# Nanobody substitutions against a nucleotidyltransferase domain-containing protein

The target is a nucleotidyltransferase domain-containing protein from Eubacteriales.

Target sequence: MKTMVKAREQAMKRLYGLLELQKDLEQRFDPNQYNIFVFGSYITVNYIEGVSDIDVAVYTEDFDLYKKISLYIEEYFEKRQVKSDIFRIFISYDTAGWP

Starting nanobody sequence: QVQLVESGGGLVQPGGSLRLSCAASGFTYNSPYDNWVRQPPGKGLEWVSGIFSLRSKTVYADSVEGRFTIIRDNDKKMVYLQMTSLKTEDTAVYYCAKDRRILLGRGLTVLVPGSEGQGTQVTVSS

Computed backbone of the complex, before any changes:
């Protein structure tokens, strides 16, 4: 029970850290030209420090912008000793989307 | 609350195949990301695969890419995990999850589990 409270507190700290990252990205890149999704365990109670990574999907139509954003995110988390798994989502000609 | 029910697990030999199913009951919401995670014996949770609602983009952990396929049937509110070429290290309890969005200002979204199932056991053994 007390370990769950600590896990929730650490997850919230990681979420606040993502708010800082969002502000950094918005200052450097035009947020109308990308969408970034953080998924997986990073902001959950199931994240394990030193073992788990952060999963990041970057949606952009501009590959050069993707490279710049992904490098920034990778360096941001490397300084914080978090392994990042970053990949690109780009436009497909199929009609998939929200149902 | 949404209840997710995993099924399709069992005992198989290495090289075998299984198809896991994830059914939603009760209230269902449009999820931006449906996914599978697994818990091997005595270990923590490991993300396996996910499918984004946007353009049905699928993503896989390196350890399962080329062997596993995630499938979503929006009409039936079902998500599947087709597993082939199973290995002993794939032994785990498999859970499905439907994520919700948390918007962090402009351009950054966090996907967090909104609903999780009880799990289905997959055992790969000779």
């Amino acid at each position: 029970m007390k370990t769950m409270v600590k896990a929730r507190e650490q997850a919230m700290k990681r979420l606040y850290g993502l708010l800082e990252l969002q502000k950094d990205l918005e200052q450097r890149f035009d947020p109308n030209q990308y969408n970034i999704f953080v998924f997986g365990s990073y902001i959950t109670v199931n994240y394990i420090e030193g073992v788990s990574d952060i999963d990041v999907a970057v949606y952009t139509e501009d590959f050069d912008l993707y490279k710049k954003i992904s490098l920034y995110i990778e360096e941001y988390f490397e300084k914080r000793q978090v392994k990042s798994d970053i990949f690109r989502i780009f436009i497909s000609y199929d009609t998939a989307g929200w149902p | 609350q949404v209840q997710l029910v995993e099924s399709g697990g069992g005992l198989v030999q290495p090289g075998g195949s299984l198809r896991l199913s994830c059914a939603a009951s009760g209230f269902t919401y449009n999820s931006p990301y449906d996914n599978w995670v697994r818990q091997p014996p005595g270990k923590g949770l490991e993300w396996v695969s996910g499918i984004f609602s946007l353009r049905s983009k699928t993503v896989y952990a390196d350890s399962v890419e080329g062997r596993f396929t995630i499938i979503r049937d929006n009409d039936k509110k079902m998500v599947y995990l087709q597993m082939t070429s199973l290995k002993t290290e794939d032994t785990a309890v498999y859970y499905c999850a439907k994520d919700r969005r948390i918007l962090l200002g402009r351009g950054l979204t966090v996907l967090v589990p909104g609903s999780e199932g009880q799990g289905t056991q997959v055992t790969v053994s000779s």

All structures and changes in binding described here are predictions, not measurements.

## Contacts with the target's helices and Trp98

The first mutant changes binder Pro32 to Ile, Leu104 to Trp and Leu108 to Tyr. In the starting design, which is the initial baseline, Pro32 rests on target Trp98, Leu104 on target Leu15, Leu18 and Leu19, and Leu108 on target Leu21, Gln22 and Ile36. Predicted affinity for the target, with the baseline as reference, decreases sharply. No reliable bound arrangement emerges. Both leucines fit against a helical surface, where large aromatic rings probably lack room.

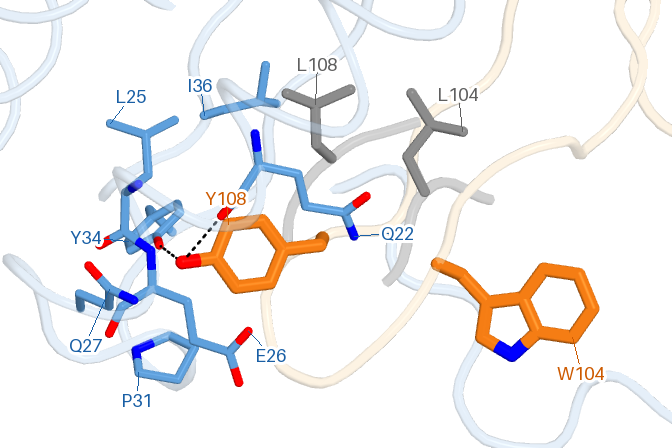
Binder Leu108 to Tyr and Leu104 to Trp near target Gln22, Leu25 and Ile36, with old side chains gray, new ones orange and target residues blue. Throughout, dashed lines are the polar contacts of just the one model drawn; a bond that most other predictions lack is treated as absent in the text.

The next mutant takes binder Leu54 to Ile, Arg101 to Val and Arg106 to Pro. Leu54 grazes target Ala96 and Gly97, and Arg101 lies against target Trp98. Arg106 touches target Pro31 and hydrogen-bonds to target Asn32 and, through its backbone, Gln22. With these substitutions, the modelled association seems to hold, and the baseline is unchanged. The binder shifts, and positions 54 and 101 have no lasting contact. Pro106 loses only the Asn32 bond, which suggests that this bond is dispensable.

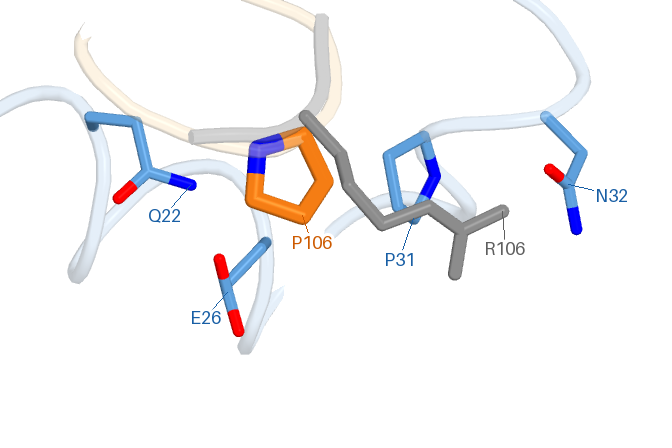
Binder Arg106 to Pro, with target Gln22, Glu26, Pro31 and Asn32.

Binder Tyr33 to Leu comes with Ser53 to Thr and Ser56 to Arg. Tyr33 sits on target Phe39, Ser53 skims target Trp98 and Pro99, and Ser56 has no regular partner. For this variant, the interface is predicted to bind no differently, and the baseline stays. Leu33 still meets target Phe39, while Thr53 gains a contact with target Trp98 and binder Pro32 loses one. The gain and loss may cancel.

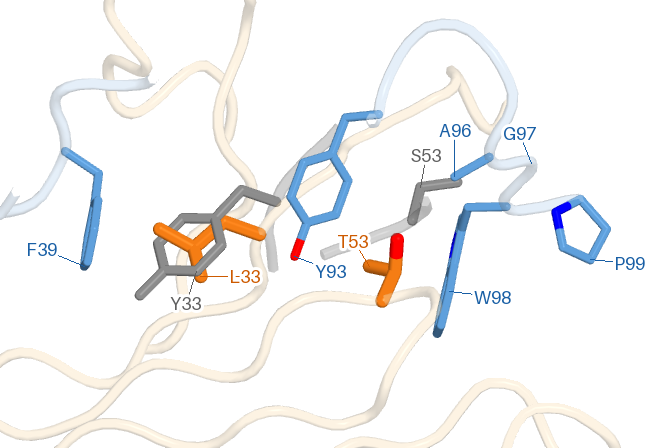
Binder Ser53 to Thr and Tyr33 to Leu, with target Phe39, Trp98 and Pro99.

## Binder Gly107 and the target's aromatic patch

Binder Leu104 to Tyr is paired with Gly107 to Leu. Leu104 lies among the target's helical leucines, and Gly107 forms a backbone-to-backbone hydrogen bond with target Ile36. Computed affinity following these substitutions falls far below the baseline's. The binder cannot be placed with confidence. A side chain at 107 may obstruct the close approach of the two backbones, although a polar ring among the leucines could also be costly.

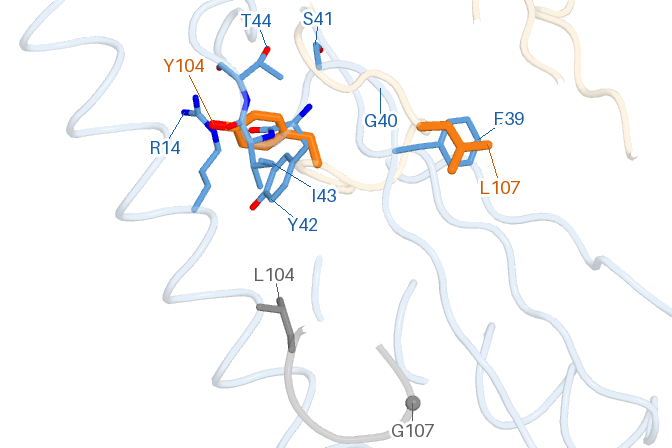
Binder Gly107 to Leu and Leu104 to Tyr, laid onto the baseline pose, with target Arg14, Phe39 and Ile43.

Another mutant changes binder Ser31 to Asn and Gly107 to Trp. Ser31 has no persistent contact, whereas Gly107 pairs with the target strand at Ile36. With this pair, the predicted association seems to deteriorate greatly. There is no dependable complex to inspect, but the glycine is the likelier cause, since tryptophan adds bulk and restricts the backbone angles available.

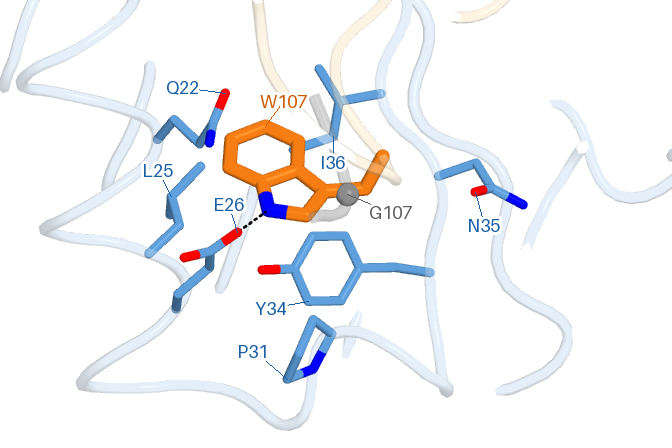
Binder Gly107 to Trp, with target Leu25, Tyr34, Asn35 and Ile36.

Binder Phe52 to His is combined with Pro113 to Leu. Phe52 nestles against target Phe39, Phe87 and Ile89, and Pro113 against target Thr44. For this variant, the interface is expected to bind worse than the baseline's. Its geometry is uncertain. Histidine is smaller and more polar than phenylalanine and probably suits this hydrophobic patch less well, though losing the rigid proline may contribute.

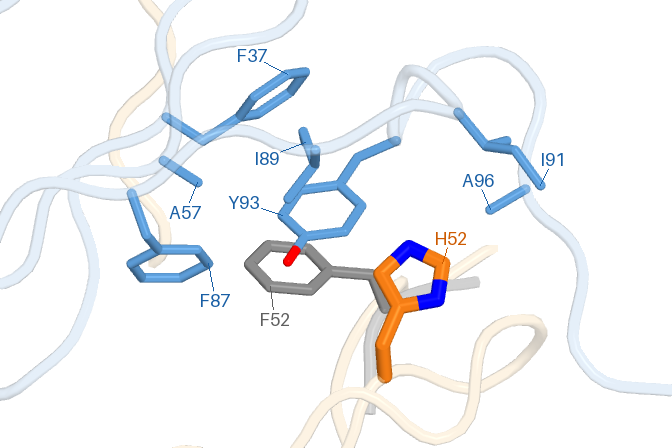
Binder Phe52 to His, with target Phe37, Phe87 and Ile89.

Binder Ser56 to Trp accompanies Gly107 to Trp, again joining a serine without a regular partner to the glycine that bonds with target Ile36. Predicted affinity, relative to the baseline, decreases. No convincing placement results. Crowding at 107 is again plausible, but the contacts do not explain why the loss is milder than with Ser31 to Asn.

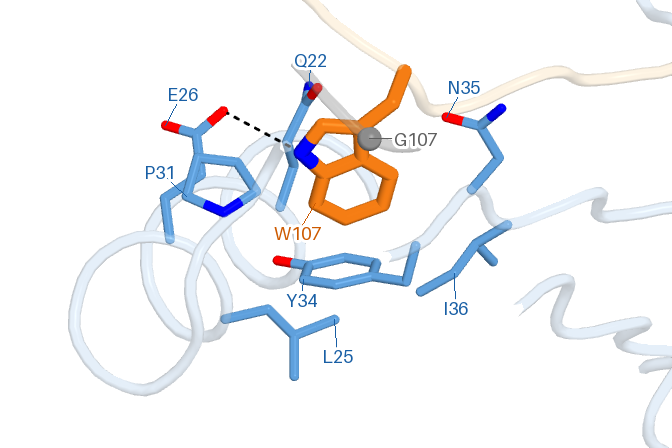
Binder Gly107 to Trp, with target Gln22, Pro31, Tyr34 and Ile36.

## The pairing along the target strand

This mutant changes binder Thr109 to Leu and Val110 to Trp. Thr109 makes backbone hydrogen bonds with target Ile36 and Val38 and leans on target Phe37, while Val110 touches target Ile43. With both replaced, the modelled association seems to deteriorate severely. The bound position is unresolved. Both original residues are beta-branched, a shape that favors an extended strand, so the replacements may weaken the pairing as well as crowd it.

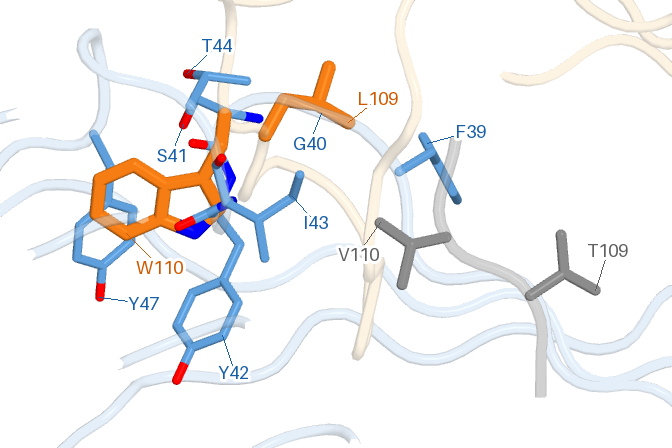
Binder Thr109 to Leu and Val110 to Trp, laid onto the baseline pose, with target Phe39, Ile43 and Thr44.

Binder Leu104 to Tyr now comes with Val110 to Ser, altering the contacts with the target's helical leucines and with target Ile43. For this variant, the interface is computed to bind far worse. The new contacts cannot be read reliably. Each substitution puts a hydroxyl where an aliphatic side chain meets a nonpolar surface, and either could account for the loss.

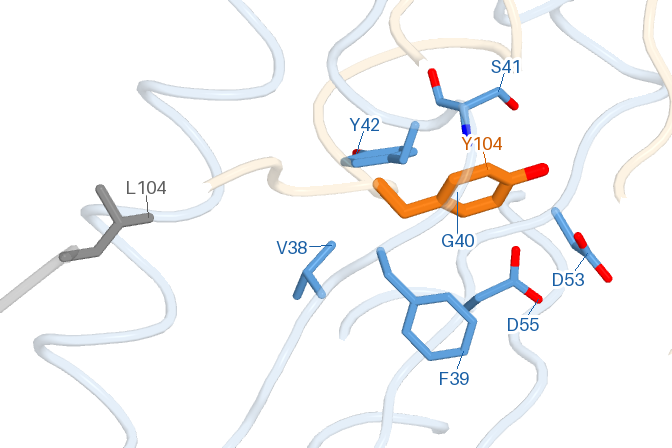
Binder Leu104 to Tyr, laid onto the baseline pose, with target Val38, Phe39 and Tyr42.

The next substitutions are binder Pro32 to Asp and Leu111 to Arg. Pro32 touches target Trp98, and Leu111 lies against target Phe37 and Phe39 while pairing with the backbone of target Val38. Expected affinity drops steeply from the baseline. No trustworthy complex is obtained. Burying charges without countercharges is costly, which probably matters at these aromatic sites.

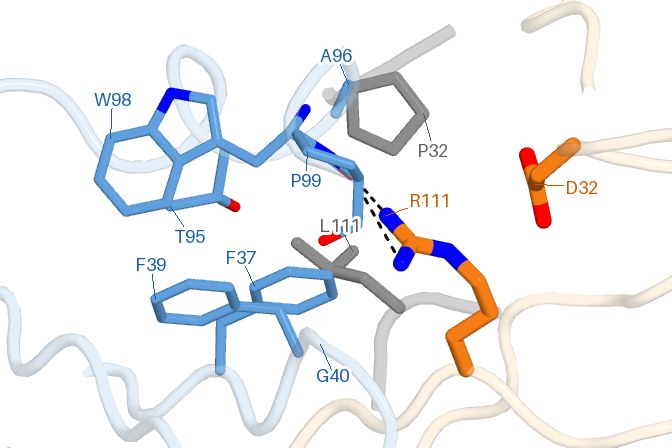
Binder Leu111 to Arg and Pro32 to Asp, with target Phe37, Phe39 and Trp98.

Binder Arg101 to Ser is made together with Thr109 to Val. Arg101 rests on target Trp98, and Thr109 pairs with the target strand beside Phe37. With these substitutions, the predicted association seems to improve, and this mutant becomes the baseline.

Val109, close to threonine in shape, keeps the backbone bonds and the contact with target Phe37. The binder shifts, so that Ser101 and Pro32 are off target Trp98, while binder Phe52 and Leu54 reach target Phe37 and Leu54 also meets target Tyr59. This added hydrophobic packing may explain the gain, but neither substitution can be credited alone.

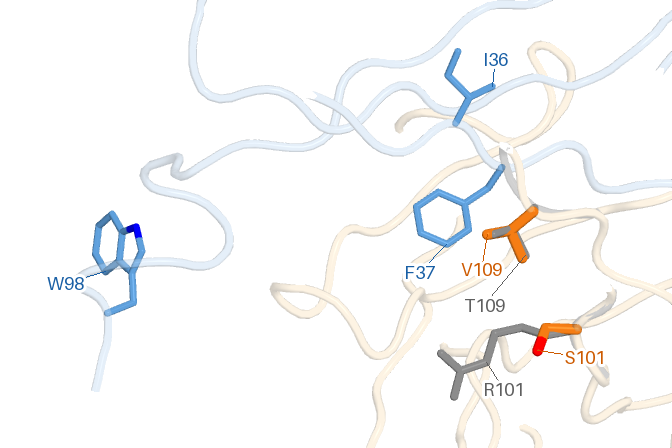
Binder Thr109 to Val and Arg101 to Ser, with target Ile36, Phe37 and Trp98.

On the new baseline, binder Gly107 to Ile is paired with Leu111 to Tyr. The old residues bond to the backbone of target Ile36 and Val38 respectively, and Leu111 also meets target Phe37 and Phe39. For this variant, the interface is predicted to bind much worse. The binder finds no well-defined position, perhaps because extra bulk at both ends of the pairing holds the strands apart.

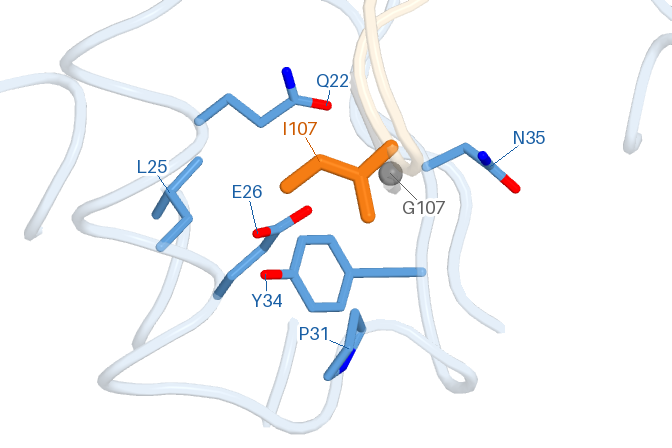
Binder Gly107 to Ile, with target Leu25, Tyr34 and Asn35.

Binder Tyr33 to Arg and Leu111 to Ile alter two residues that both touch target Phe39. Modelled affinity, with the baseline as reference, decreases greatly. The resulting arrangement is too uncertain to interpret. Arginine brings charge to a nonpolar ring, and isoleucine branches closer to the backbone than leucine does, so either may spoil the fit.

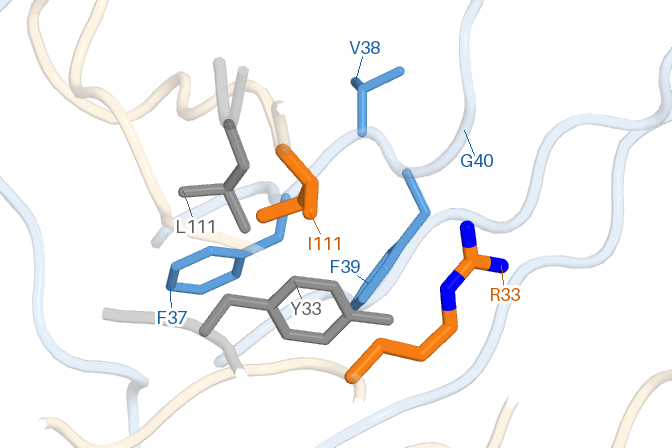
Binder Leu111 to Ile and Tyr33 to Arg, with target Phe37, Val38, Phe39 and Gly40.

## The target's strand surface at Phe37, Phe87 and Ile89

This mutant takes binder Pro32 to Leu, Arg55 to Ile and Val109 back to Thr. In the baseline, Pro32 has no stable contact and Val109 pairs with the target strand. Arg55 forms a salt bridge with target Glu61, touches target Ile89 and makes a backbone hydrogen bond to target Thr95. With the three substitutions, the computed association seems to improve, and all are carried into a new baseline.

Ile55 gives up the polar contacts and settles against target Phe87 and Ile89. Leu32 only brushes target Phe37, and Thr109 preserves the pairing. As the binder shifts, its Tyr33 gains a hydrogen bond to the backbone of target Gly40, its Trp47 moves from target Phe39 to Gly40 and Ser41, and its Leu54 leaves target Phe37 and Tyr59. Isoleucine plausibly suits the hydrophobic patch better than arginine, although its effect is not isolated.

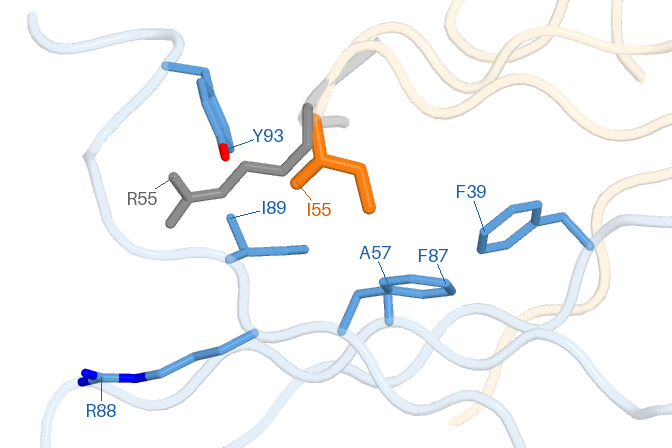
Binder Arg55 to Ile, with the old binder laid onto the new pose, near target Phe87, Ile89 and Tyr93.

Binder Leu54 to Val comes with Gly107 to Leu. Leu54 now rests on target Ile89, and Gly107 still bonds with target Ile36. For this variant, the interface is expected to bind far worse. No credible binding mode appears. Valine may fall short of target Ile89, but every mutant with a side chain at 107 loses ground, which points toward the glycine.

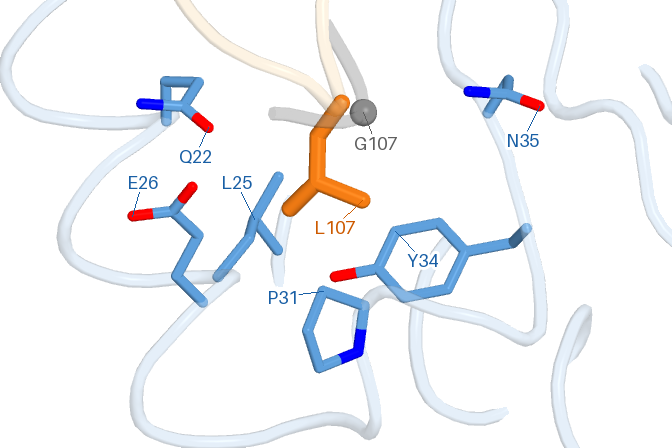
Binder Gly107 to Leu, with target Gln22, Leu25, Tyr34 and Asn35.

Binder Ile55 to Leu is combined with Thr109 to Trp. Ile55 touches target Phe87 and Ile89, and Thr109 lies on target Phe37. Predicted affinity following these substitutions decreases sharply against the baseline.

Leu55 keeps both partners. Trp109 retains the backbone bonds and the Phe37 contact, adds packing with target Asn35 and Trp98, and hydrogen-bonds to Asn35. Elsewhere, binder Leu32, Phe52 and Leu54 gain target Trp98, Phe87 and Ile91 respectively, while binder Phe52, Lys57 and Val59 lose target Phe37, Phe39 and Gly40. These exchanges do not readily explain so large a loss. The bulky indole may disturb the surrounding fit despite its new contacts.

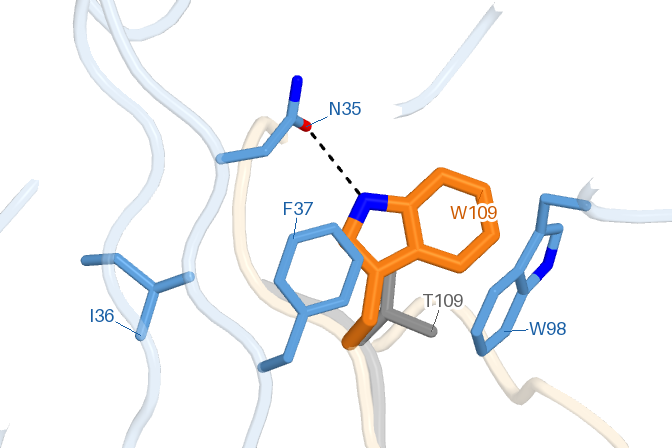
Binder Thr109 to Trp, with target Asn35, Ile36, Phe37 and Trp98.

## The target loop around Ile43

Binder Arg106 to Pro is paired here with Val110 to Ala. Arg106 contacts target Gln22, Pro31 and Asn32, and Val110 sits against target Ile43. With this pair, the modelled association seems to deteriorate drastically. Pro106 again loses just the Asn32 bond, while Ala110 makes only glancing contact with target Val38 and Ile43. Because Pro106 is tolerated in an earlier mutant, lost packing at 110 is the likelier cause, though the backgrounds differ.

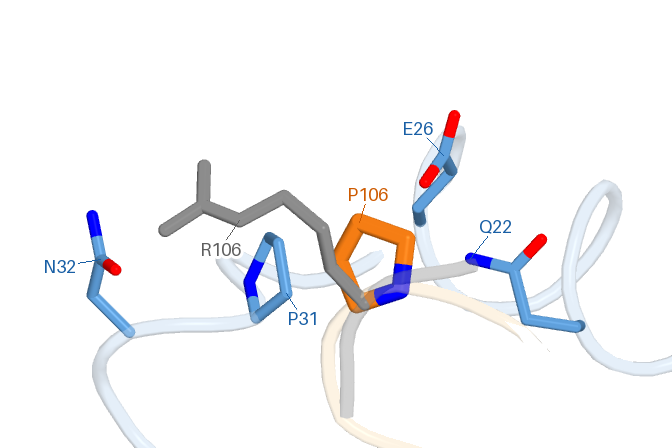
Binder Arg106 to Pro beside target Gln22, Pro31 and Asn32.

Binder Ser101 to Arg comes with Val112 to Gly. Ser101 has no regular partner, and Val112 touches target Ile43. For this variant, the interface is predicted to bind better, and both substitutions enter the baseline. Neither new residue holds a consistent contact, so the contacts leave the gain unexplained. Glycine might let the loop turn more easily after the paired strand, but the arginine could also contribute.

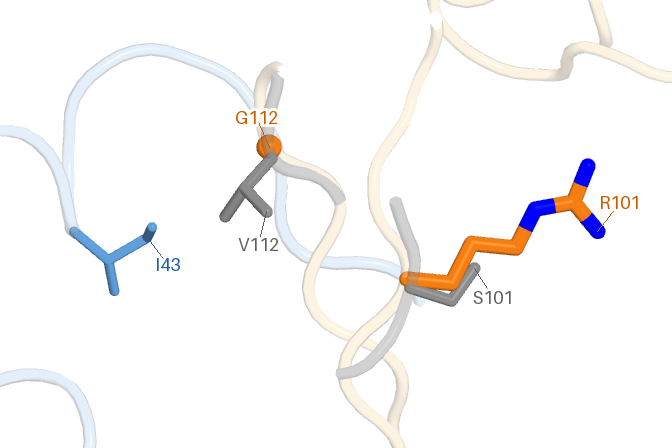
Binder Val112 to Gly and Ser101 to Arg, with target Ile43.

## The whole interface

This baseline is the best design overall and is predicted to bind far better than the start. Positions 101 and 109 have their starting residues again, leaving Pro32 to Leu, Arg55 to Ile and Val112 to Gly as the net substitutions.

Final nanobody sequence: QVQLVESGGGLVQPGGSLRLSCAASGFTYNSLYDNWVRQPPGKGLEWVSGIFSLISKTVYADSVEGRFTIIRDNDKKMVYLQMTSLKTEDTAVYYCAKDRRILLGRGLTVLGPGSEGQGTQVTVSS

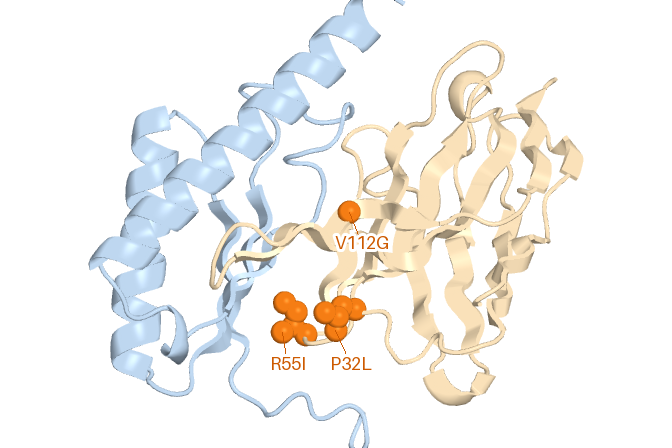
The final complex, with the target pale blue, the binder pale orange and the side chains that differ from the start as orange spheres.

The predictions favor a binder whose residues 107, 109 and 111 pair with the backbone of target Ile36 and Val38. That stretch does best with glycine at 107, a small beta-branched threonine or valine at 109, valine at 110 against target Ile43, and leucine at 111 against target Phe37 and Phe39. Binder leucines at 104 and 108 cover the neighboring helical surface.

They also favor hydrophobic cover for target Phe39, Phe87 and Ile89, supplied by binder Tyr33, Phe52, Leu54 and Ile55. Binder positions 101 and 106 appear more permissive, and 112 needs no side chain. The substitutions to avoid, judging from mutants that each carry more than one, are side chains at 107, large aromatic rings at 104 or from 108 to 111, a smaller residue at 110, and added charge or polarity against the target's phenylalanines.